The target is a CBS domain-containing protein from Actinomycetes. Its binding site is a patchwork of strands, loops and a bit of helix, where nonpolar side chains lie beside backbone groups open to hydrogen bonding.

Target sequence: MTAPDFRGASTVGEAMLRVPKVLDASATAGEVRALFEDDHVHAALVVSGETLLSVVERPDLDGLPDALPACRAGRVTGRVVGPEADLYATWLSMSRRRLAVVDASGRLLGLLCLKRSGRGFCSDADVAARAQDRESGCRGGPSRTAPACFSASPL

The starting design, a 91-residue minibinder: NEDKKKVKYIKKVYNKYRGSSKFDEELKKLLQPGSGFGVNLTSQKAFELLLEINRLFILGEDEKVIEVLKEFGVSPKNFVKVLKEVEKRVQ

In silico complex, binder last:
Amino acid sequence: MTAPDFRGASTVGEAMLRVPKVLDASATAGEVRALFEDDHVHAALVVSGETLLSVVERPDLDGLPDALPACRAGRVTGRVVGPEADLYATWLSMSRRRLAVVDASGRLLGLLCLKRSGRGFCSDADVAARAQDRESGCRGGPSRTAPACFSASPL
Amino acid sequence: NEDKKKVKYIKKVYNKYRGSSKFDEELKKLLQPGSGFGVNLTSQKAFELLLEINRLFILGEDEKVIEVLKEFGVSPKNFVKVLKEVEKRVQ
Repeated sequence: MTAPDFRGASTVGEAMLRVPKVLDASATAGEVRALFEDDHVHAALVVSGETLLSVVERPDLDGLPDALPACRAGRVTGRVVGPEADLYATWLSMSRRRLAVVDASGRLLGLLCLKRSGRGFCSDADVAARAQDRESGCRGGPSRTAPACFSASPL
Repeated sequence: NEDKKKVKYIKKVYNKYRGSSKFDEELKKLLQPGSGFGVNLTSQKAFELLLEINRLFILGEDEKVIEVLKEFGVSPKNFVKVLKEVEKRVQ
């Protein structure tokens, strides 16, 4: 088994996406469902100010009314990690491909996003390149062949 | 009732010391195995518990704190004992 490529990073904070897109505490479950219409979006980060209130994943919305505040959907347990955590140990133990990176006071710092291959983490450049392809192209070919970085939030 | 009294105390201490690095450090130390308070959380689980409690207070869902403590396997009585000791250390 070959070691994954961490691009010289040793901590979660060094590997995280630093500009995750977030939803304000006033966001609704219906608005999160609309975000999930983009098949590259797998999780929504709901914040109050800088404090992370919830990580909402697609199954969390099943059966919930559209008007429900998004901050009351989802959870933080099992979906968060600190920036000083060892990256290799985190990679070994990840049961999902996204973890919100939060500090000890609950401030959202970033998003750890595991590549579809499982052999490394998406960079801010990787996410920006995928967003640019979606917006700049006429989508002349179907986008279903594009490699998926498991994006956690719309960035 | 006794659970409501515990939640009020937890909220009072949490609000008084929230954001203090010494409070956070001492609290995490006393939640780990071998502390003598009957709380046996890994560092990651202690981190998640503290985030859940803060989240519930921000959302105004104070009464769910007891349920969250139990879900983490933490006796509310023992958690209060931990908070009392932390309060002594940071005053």

The site stretches from target L53, C71 and R72, across the loop holding V76, T77 and V80, to V102 and the neighboring loop around A104. The binder met it mainly with helix 3. Each step below made one or two swaps in the working design, meaning the best variant up to that point. All structures and binding outcomes here are computer predictions, not measurements.

## Step 1: Q44D

Binder Q44, in helix 3, formed a hydrogen bond to the backbone of target V80. Swapping it for aspartate was predicted to be deleterious, and the starting design was kept.

D44 held no lasting contact, and binder E52 also lost its hydrogen bonds to target T77. Aspartate is shorter than glutamine and lacks its amide donor, so it probably could not reproduce the backbone bond.

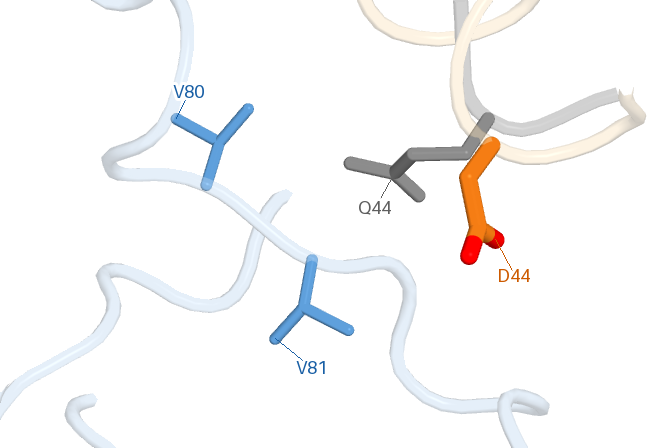
Q44D beside target V80 and V81, with the old side chain in gray, the new one in orange and target residues in blue. These views use one predicted model apiece and draw its polar contacts as dashes; the text follows the consensus of the predictions, so the two can differ.

## Step 2: L59I

Near the end of helix 3, binder L59 rested against target C71. The isoleucine variant outperformed it in silico and became the working design.

I59 kept C71 and also reached target L53 and R72. Isoleucine is the same size as leucine but branches closer to the backbone, a shape that seems to have covered more of this patch.

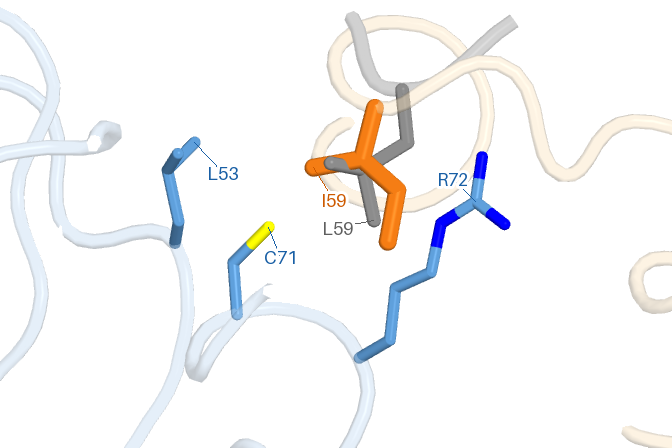
L59I with target L53, C71 and R72.

## Step 3: F47L and I59M

Both swaps fell in helix 3, where F47 lay across target V80, V81, G82 and V102, and I59 met L53, C71 and R72. Together they were predicted to be neutral, and neither was kept.

L47 retained target V81 and V102, while M59 retained C71 and R72. Elsewhere, binder R18 engaged target A104 and S105, and binder G19 bonded to target R107. Both replacements were hydrophobic, which may have preserved enough packing, though the pair could have hidden opposing effects.

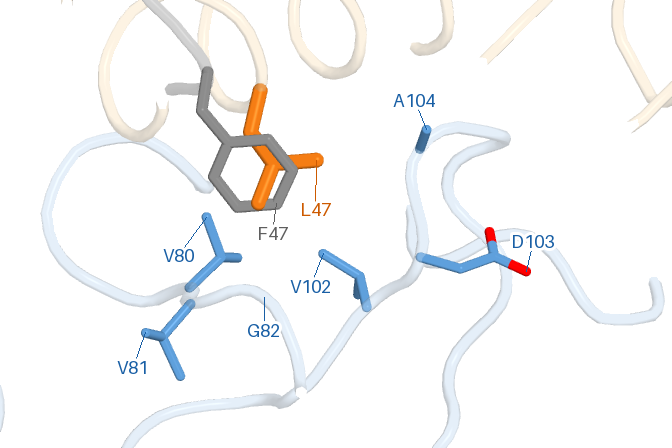
F47L with target V80, V81, G82 and V102 to A104.

## Step 4: D24S and L50Q

Binder D24, in helix 2, only grazed target A104, and L50, in helix 3, had no consistent partner on the target. Changing them to serine and glutamine gave a predicted gain, so both swaps joined the working design.

S24 settled against A104 and hydrogen bonded to its backbone, while Q50 brushed the same residue. A small, uncharged hydroxyl may suit this loop better than a carboxylate does, but the credit cannot be divided between the swaps.

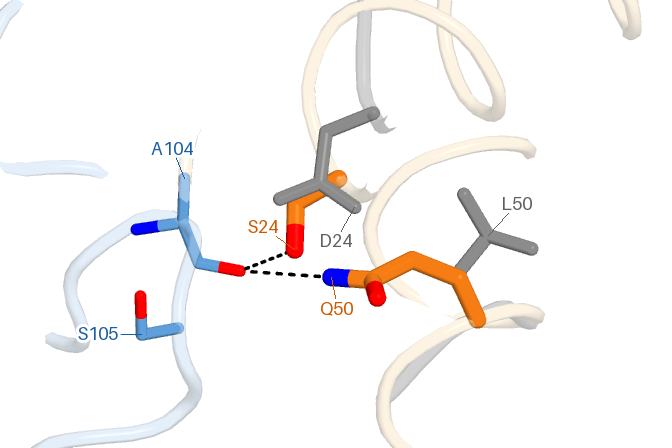
D24S and L50Q near target A104 and S105.

## Step 5: Q50N

The newly placed Q50, in light contact with target A104, was shortened to asparagine. The variant ranked about level with the working design, and glutamine stayed.

N50 skimmed A104 much as its predecessor had. With so marginal a contact, the length of the amide side chain appeared to matter little.

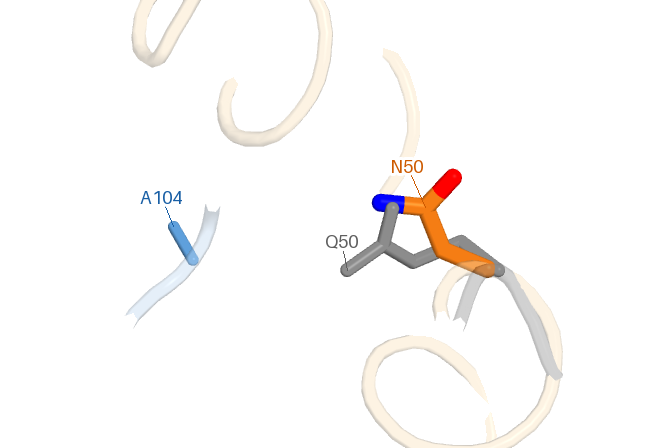
Q50N next to target A104.

## Step 6: S21L

Binder S21, in helix 2, made no regular contact with the target. Leucine in its place brought no clear predicted change and was not adopted.

L21 did reach target D103, A104 and S105. Across the site, however, binder I59 let go of target R72 and binder F72 left target T77. The added packing may have been offset by those losses.

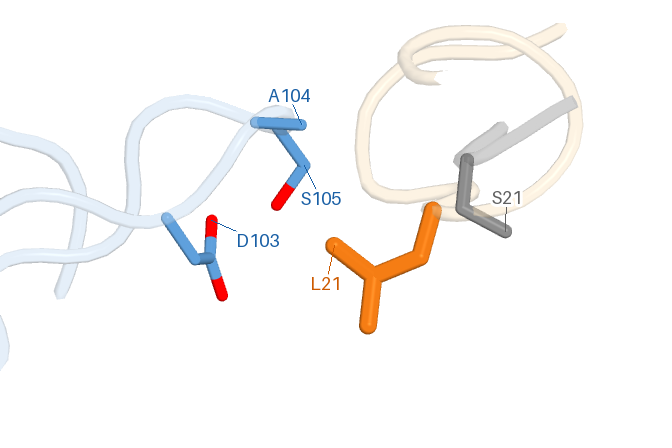
S21L alongside target D103, A104 and S105.

## Step 7: F47I and R55K

In helix 3, F47 covered the target's valine-rich patch, while R55 hydrogen bonded to the backbones of target L53 and C71 and leaned on L53 and V76. With isoleucine and lysine in their places, the design was predicted to bind much more weakly. Both swaps were dropped.

I47 made only glancing contact with target V102, D103 and A104, and K55 kept just the bond to C71. Binder S24 and E52 also lost backbone bonds to target A104 and V76, respectively. Lysine lacks arginine's broad array of hydrogen bond donors, a plausible cost, but either swap could have contributed.

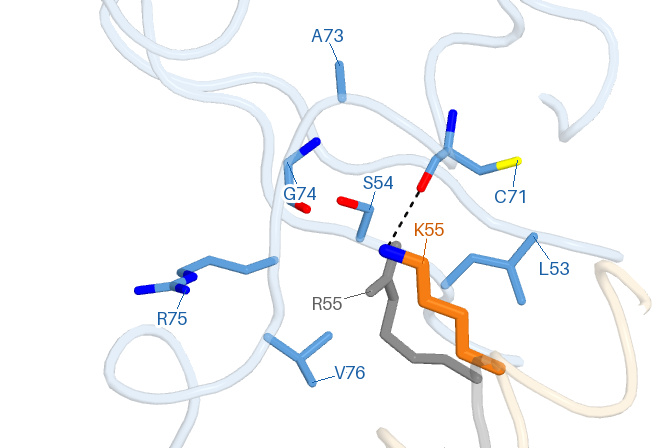
R55K among target L53, S54, C71 and A73 to V76.

## Step 8: F47I and R55Y

The same swap at the valine-rich patch was next paired with tyrosine in place of R55, the binder's bridge between target L53 and C71. This combination underperformed the working design in silico and was set aside.

Y55 lay against L53 and C71 and bonded to the C71 backbone, but not to that of L53. I47 again sat loosely. The incomplete bridge and the looser packing were both possible causes, and this pair could not distinguish them.

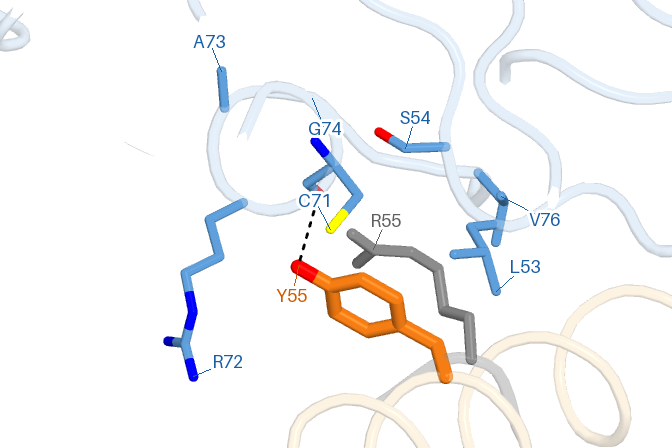
R55Y with target L53, S54, C71 to G74 and V76.

## Step 9: N15K and F47L

Binder N15, in helix 1, had no stable contact with the target, whereas F47 spanned target V80 to G82 and V102. Introducing lysine and leucine was predicted to be neutral, leaving the working design unchanged.

K15 found no partner either, and L47 held on to V81 and V102. Binder L51 picked up target V80, perhaps covering some of the surface the ring had vacated.

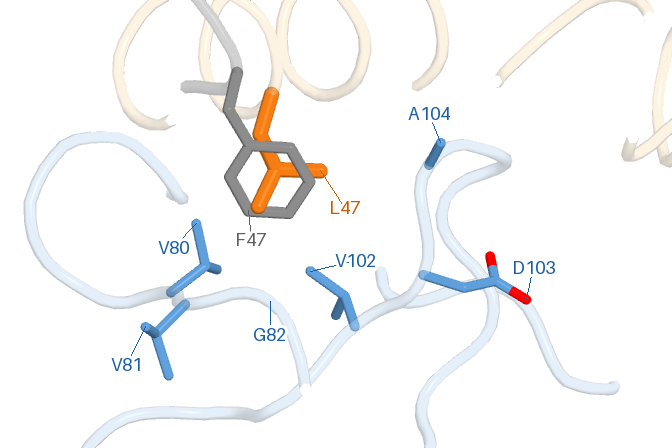
F47L facing target V80 to G82 and V102 to A104.

## Step 10: F47L

Here leucine replaced F47, the ring over target V80, V81, G82 and V102, with no accompanying swap. The ranking hardly moved, and phenylalanine was retained.

Once more L47 touched V81 and V102, while binder S24 shifted its hydrogen bond from target A104 to S105. Tested alone, the swap suggested that this patch does not require an aromatic ring, and that a smaller hydrophobic side chain can serve.

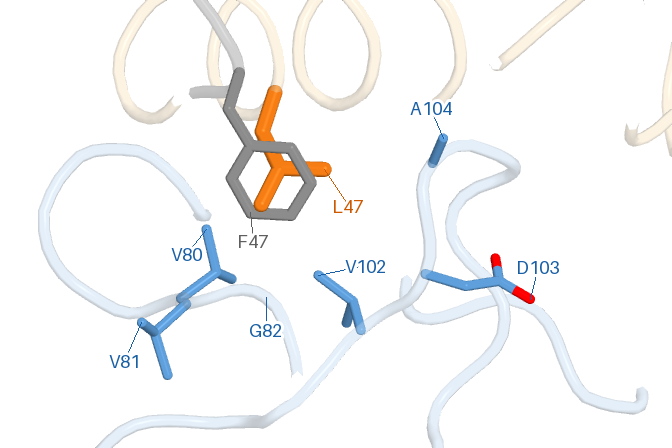
F47L against target V80, V81, G82, V102, D103 and A104.

## Step 11: F47R

Arginine was then tried in place of F47, putting a positive charge where the ring had met the target's valines. The result was a predicted loss, and the swap was discarded.

R47 formed a salt bridge with target E84 and hydrogen bonds to the backbones of V102 and D103, and binder K28 paired with E84 as well. But the nonpolar packing at position 47 disappeared, along with binder L51's contact with V102. The new polar links apparently did not repay the cost of uncovering the valines.

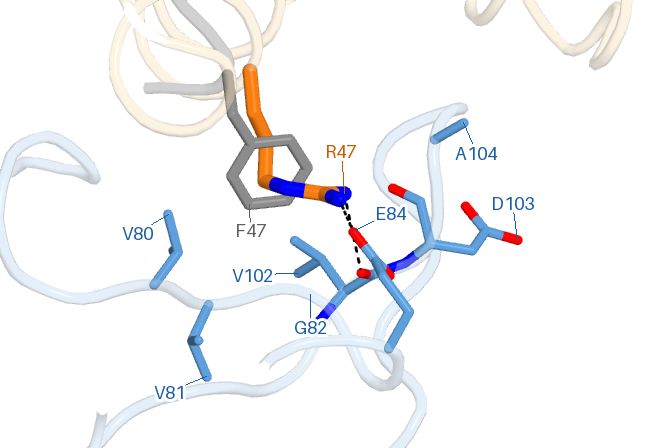
F47R with target V80 to G82, E84 and V102 to A104.

## Step 12: F47E

Glutamate brought the opposite charge to F47's seat on target V80, V81, G82 and V102. This variant ranked lower than the working design and was not kept.

E47 contacted only target A104, and binder L51 again lost V102. With both charges unfavorable and leucine tolerated, hydrophobic character was the likeliest requirement here.

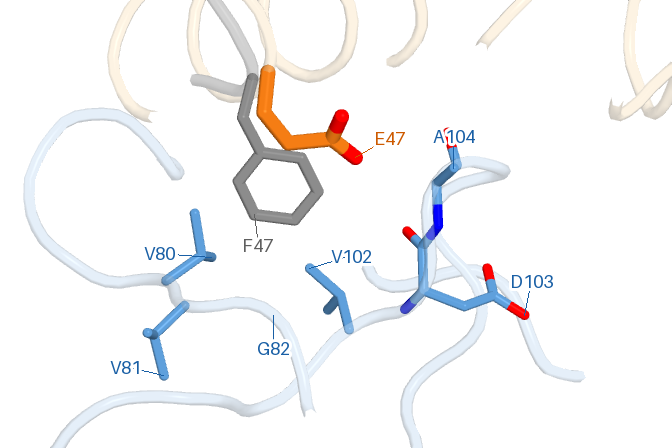
F47E beside target V80 to G82 and V102 to A104.

## Step 13: S20A

Binder S20 sat in the loop before helix 2, with no persistent hold on the target. Alanine was predicted to make no real difference, so serine remained.

A20 was equally unengaged, although binder F47 added a contact with target D103. The missing hydroxyl had probably contributed little to the interface.

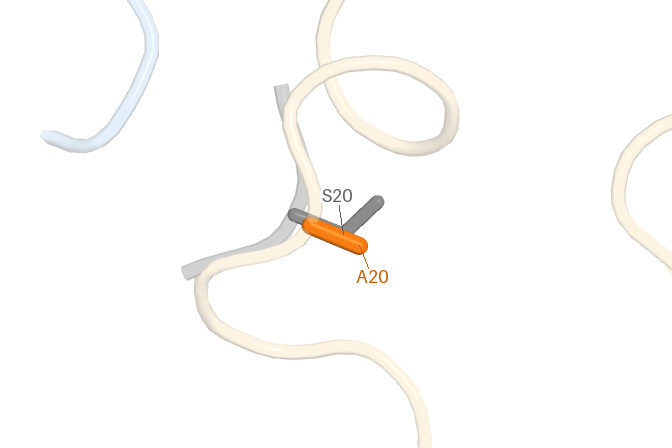
S20A, with no target residue near enough to be shown.

## Step 14: E61Q

In the loop after helix 3, binder E61 lay against target R72 and formed a salt bridge with it. Glutamine, similar in shape but uncharged, ranked about the same and was not carried forward.

Q61 still touched R72, without the salt bridge. Charge pairs at the rim of an interface compete with water and often add little, which may have been the case here.

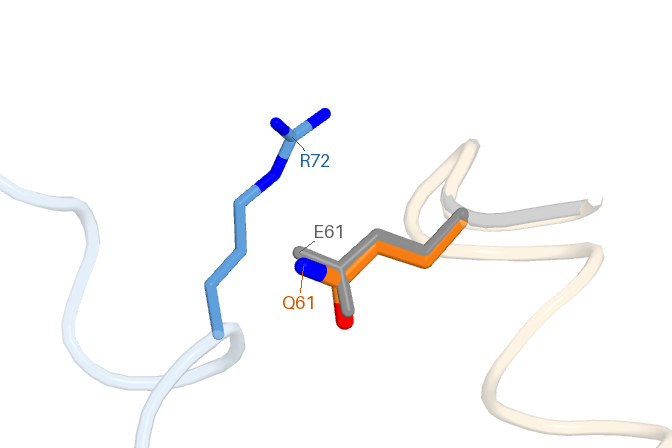
E61Q next to target R72.

## Step 15: R55Y

Tyrosine now replaced R55 as a lone swap, removing the arginine that bonded to the backbones of target L53 and C71 and pressed against L53 and V76. The predicted loss was large, and arginine stayed.

Y55 contacted target L53, S54 and C71 and kept the C71 bond, but gave up V76 and the L53 bond. Binder I59 also slipped off L53 and R72. Arginine's ability to bridge separate stretches of backbone, which neither tyrosine nor lysine reproduced, probably mattered. The loss was milder when F47I accompanied this swap in step 8, a difference the contacts do not readily explain.

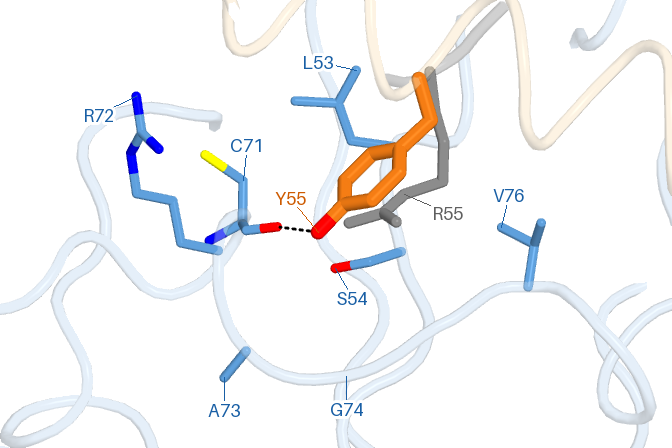
R55Y amid target L53, S54, C71 to G74 and V76.

## Step 16: E52K

From the middle of helix 3, E52 rested on target R75 and V76 and hydrogen bonded to the V76 and T77 backbones and the T77 side chain. Reversing its charge with lysine was predicted to weaken binding, so glutamate was kept.

K52 only brushed V76 and T77, and binder R55 and I59 lost some packing too. A carboxylate can accept hydrogen bonds from backbone amides and a threonine hydroxyl, whereas lysine's amine donates them. That mismatch, perhaps with repulsion from target R75, likely accounted for the result.

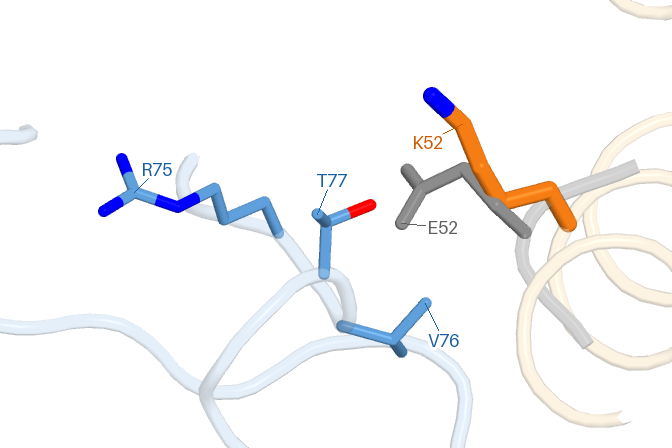
E52K with target R75, V76 and T77.

## Step 17: G19H

Binder G19, in the loop ahead of helix 2, made faint contact with target S105. Histidine there was predicted to be neutral and was left out of the working design.

H19 established no lasting contact. The loop seemed able to accommodate a larger side chain without making use of it.

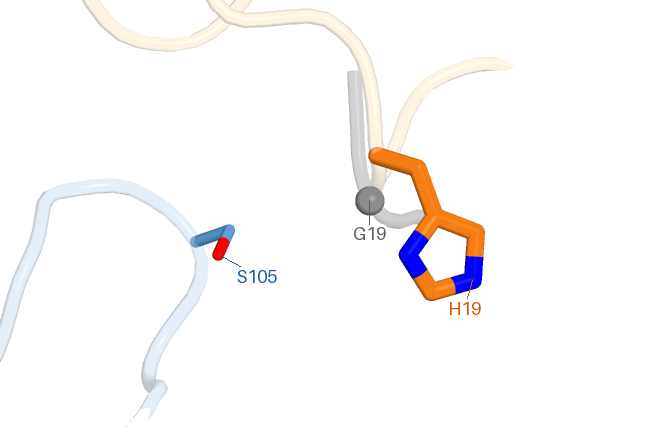
G19H near target S105.

## Step 18: K28I

In the working design, K28 of helix 2 had no dependable target contact. The isoleucine variant was predicted to bind more tightly, and the swap was carried forward.

I28 itself only grazed target A104. Binder F47, however, extended onto target D103 and A104, while binder L51 lost V102. A nonpolar neighbor may have helped seat the ring, although these modest changes explain the gain only in part.

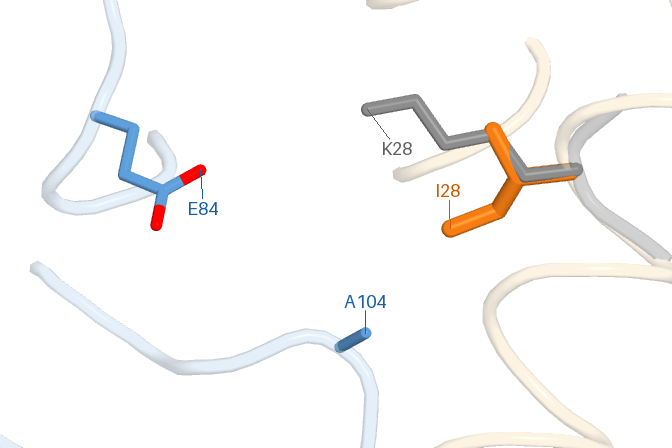
K28I with target E84 and A104.

## The final design

The best design overall combined L59I, D24S, L50Q and K28I. It ranked far higher than the start, and its interface was predicted with confidence.

Final sequence: NEDKKKVKYIKKVYNKYRGSSKFSEELIKLLQPGSGFGVNLTSQKAFELQLEINRLFIIGEDEKVIEVLKEFGVSPKNFVKVLKEVEKRVQ

Helix 3 still supplied most of the interface. In the final model, binder S24 and Q50 both hydrogen bonded to the backbone of target A104. From helix 4, E71 formed a salt bridge with target R75, and F72 lay against target T77.

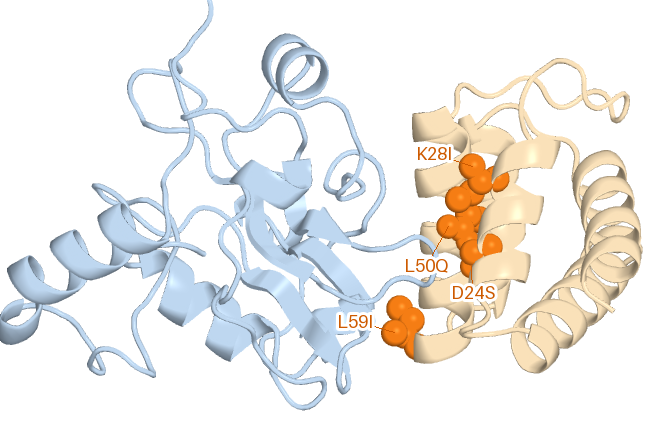
The whole final complex, with the target in pale blue, the binder in pale orange and side chains that differ from the start as orange spheres.

## What this target wants from a binder

The predictions favor a helix whose polar side chains grip the target's backbone: glutamine at 44 for V80, glutamate at 52 for V76 and T77, and arginine at 55 for L53 and C71. They also favor hydrophobic cover on either side, with phenylalanine or leucine at 47 over the target's valines, and isoleucine in preference to leucine at 59. Near target A104, the preferred binder residues were serine at 24 and glutamine at 50, introduced as a pair, and isoleucine at 28.

The swaps tried at binder positions 15, 19, 20, 21 and 61 offered no clear predicted benefit, and added contacts alone were an unreliable guide. The predictions argue against a charge at 47, aspartate at 44, lysine at 52 and, most strongly, giving up the backbone-bridging arginine at 55.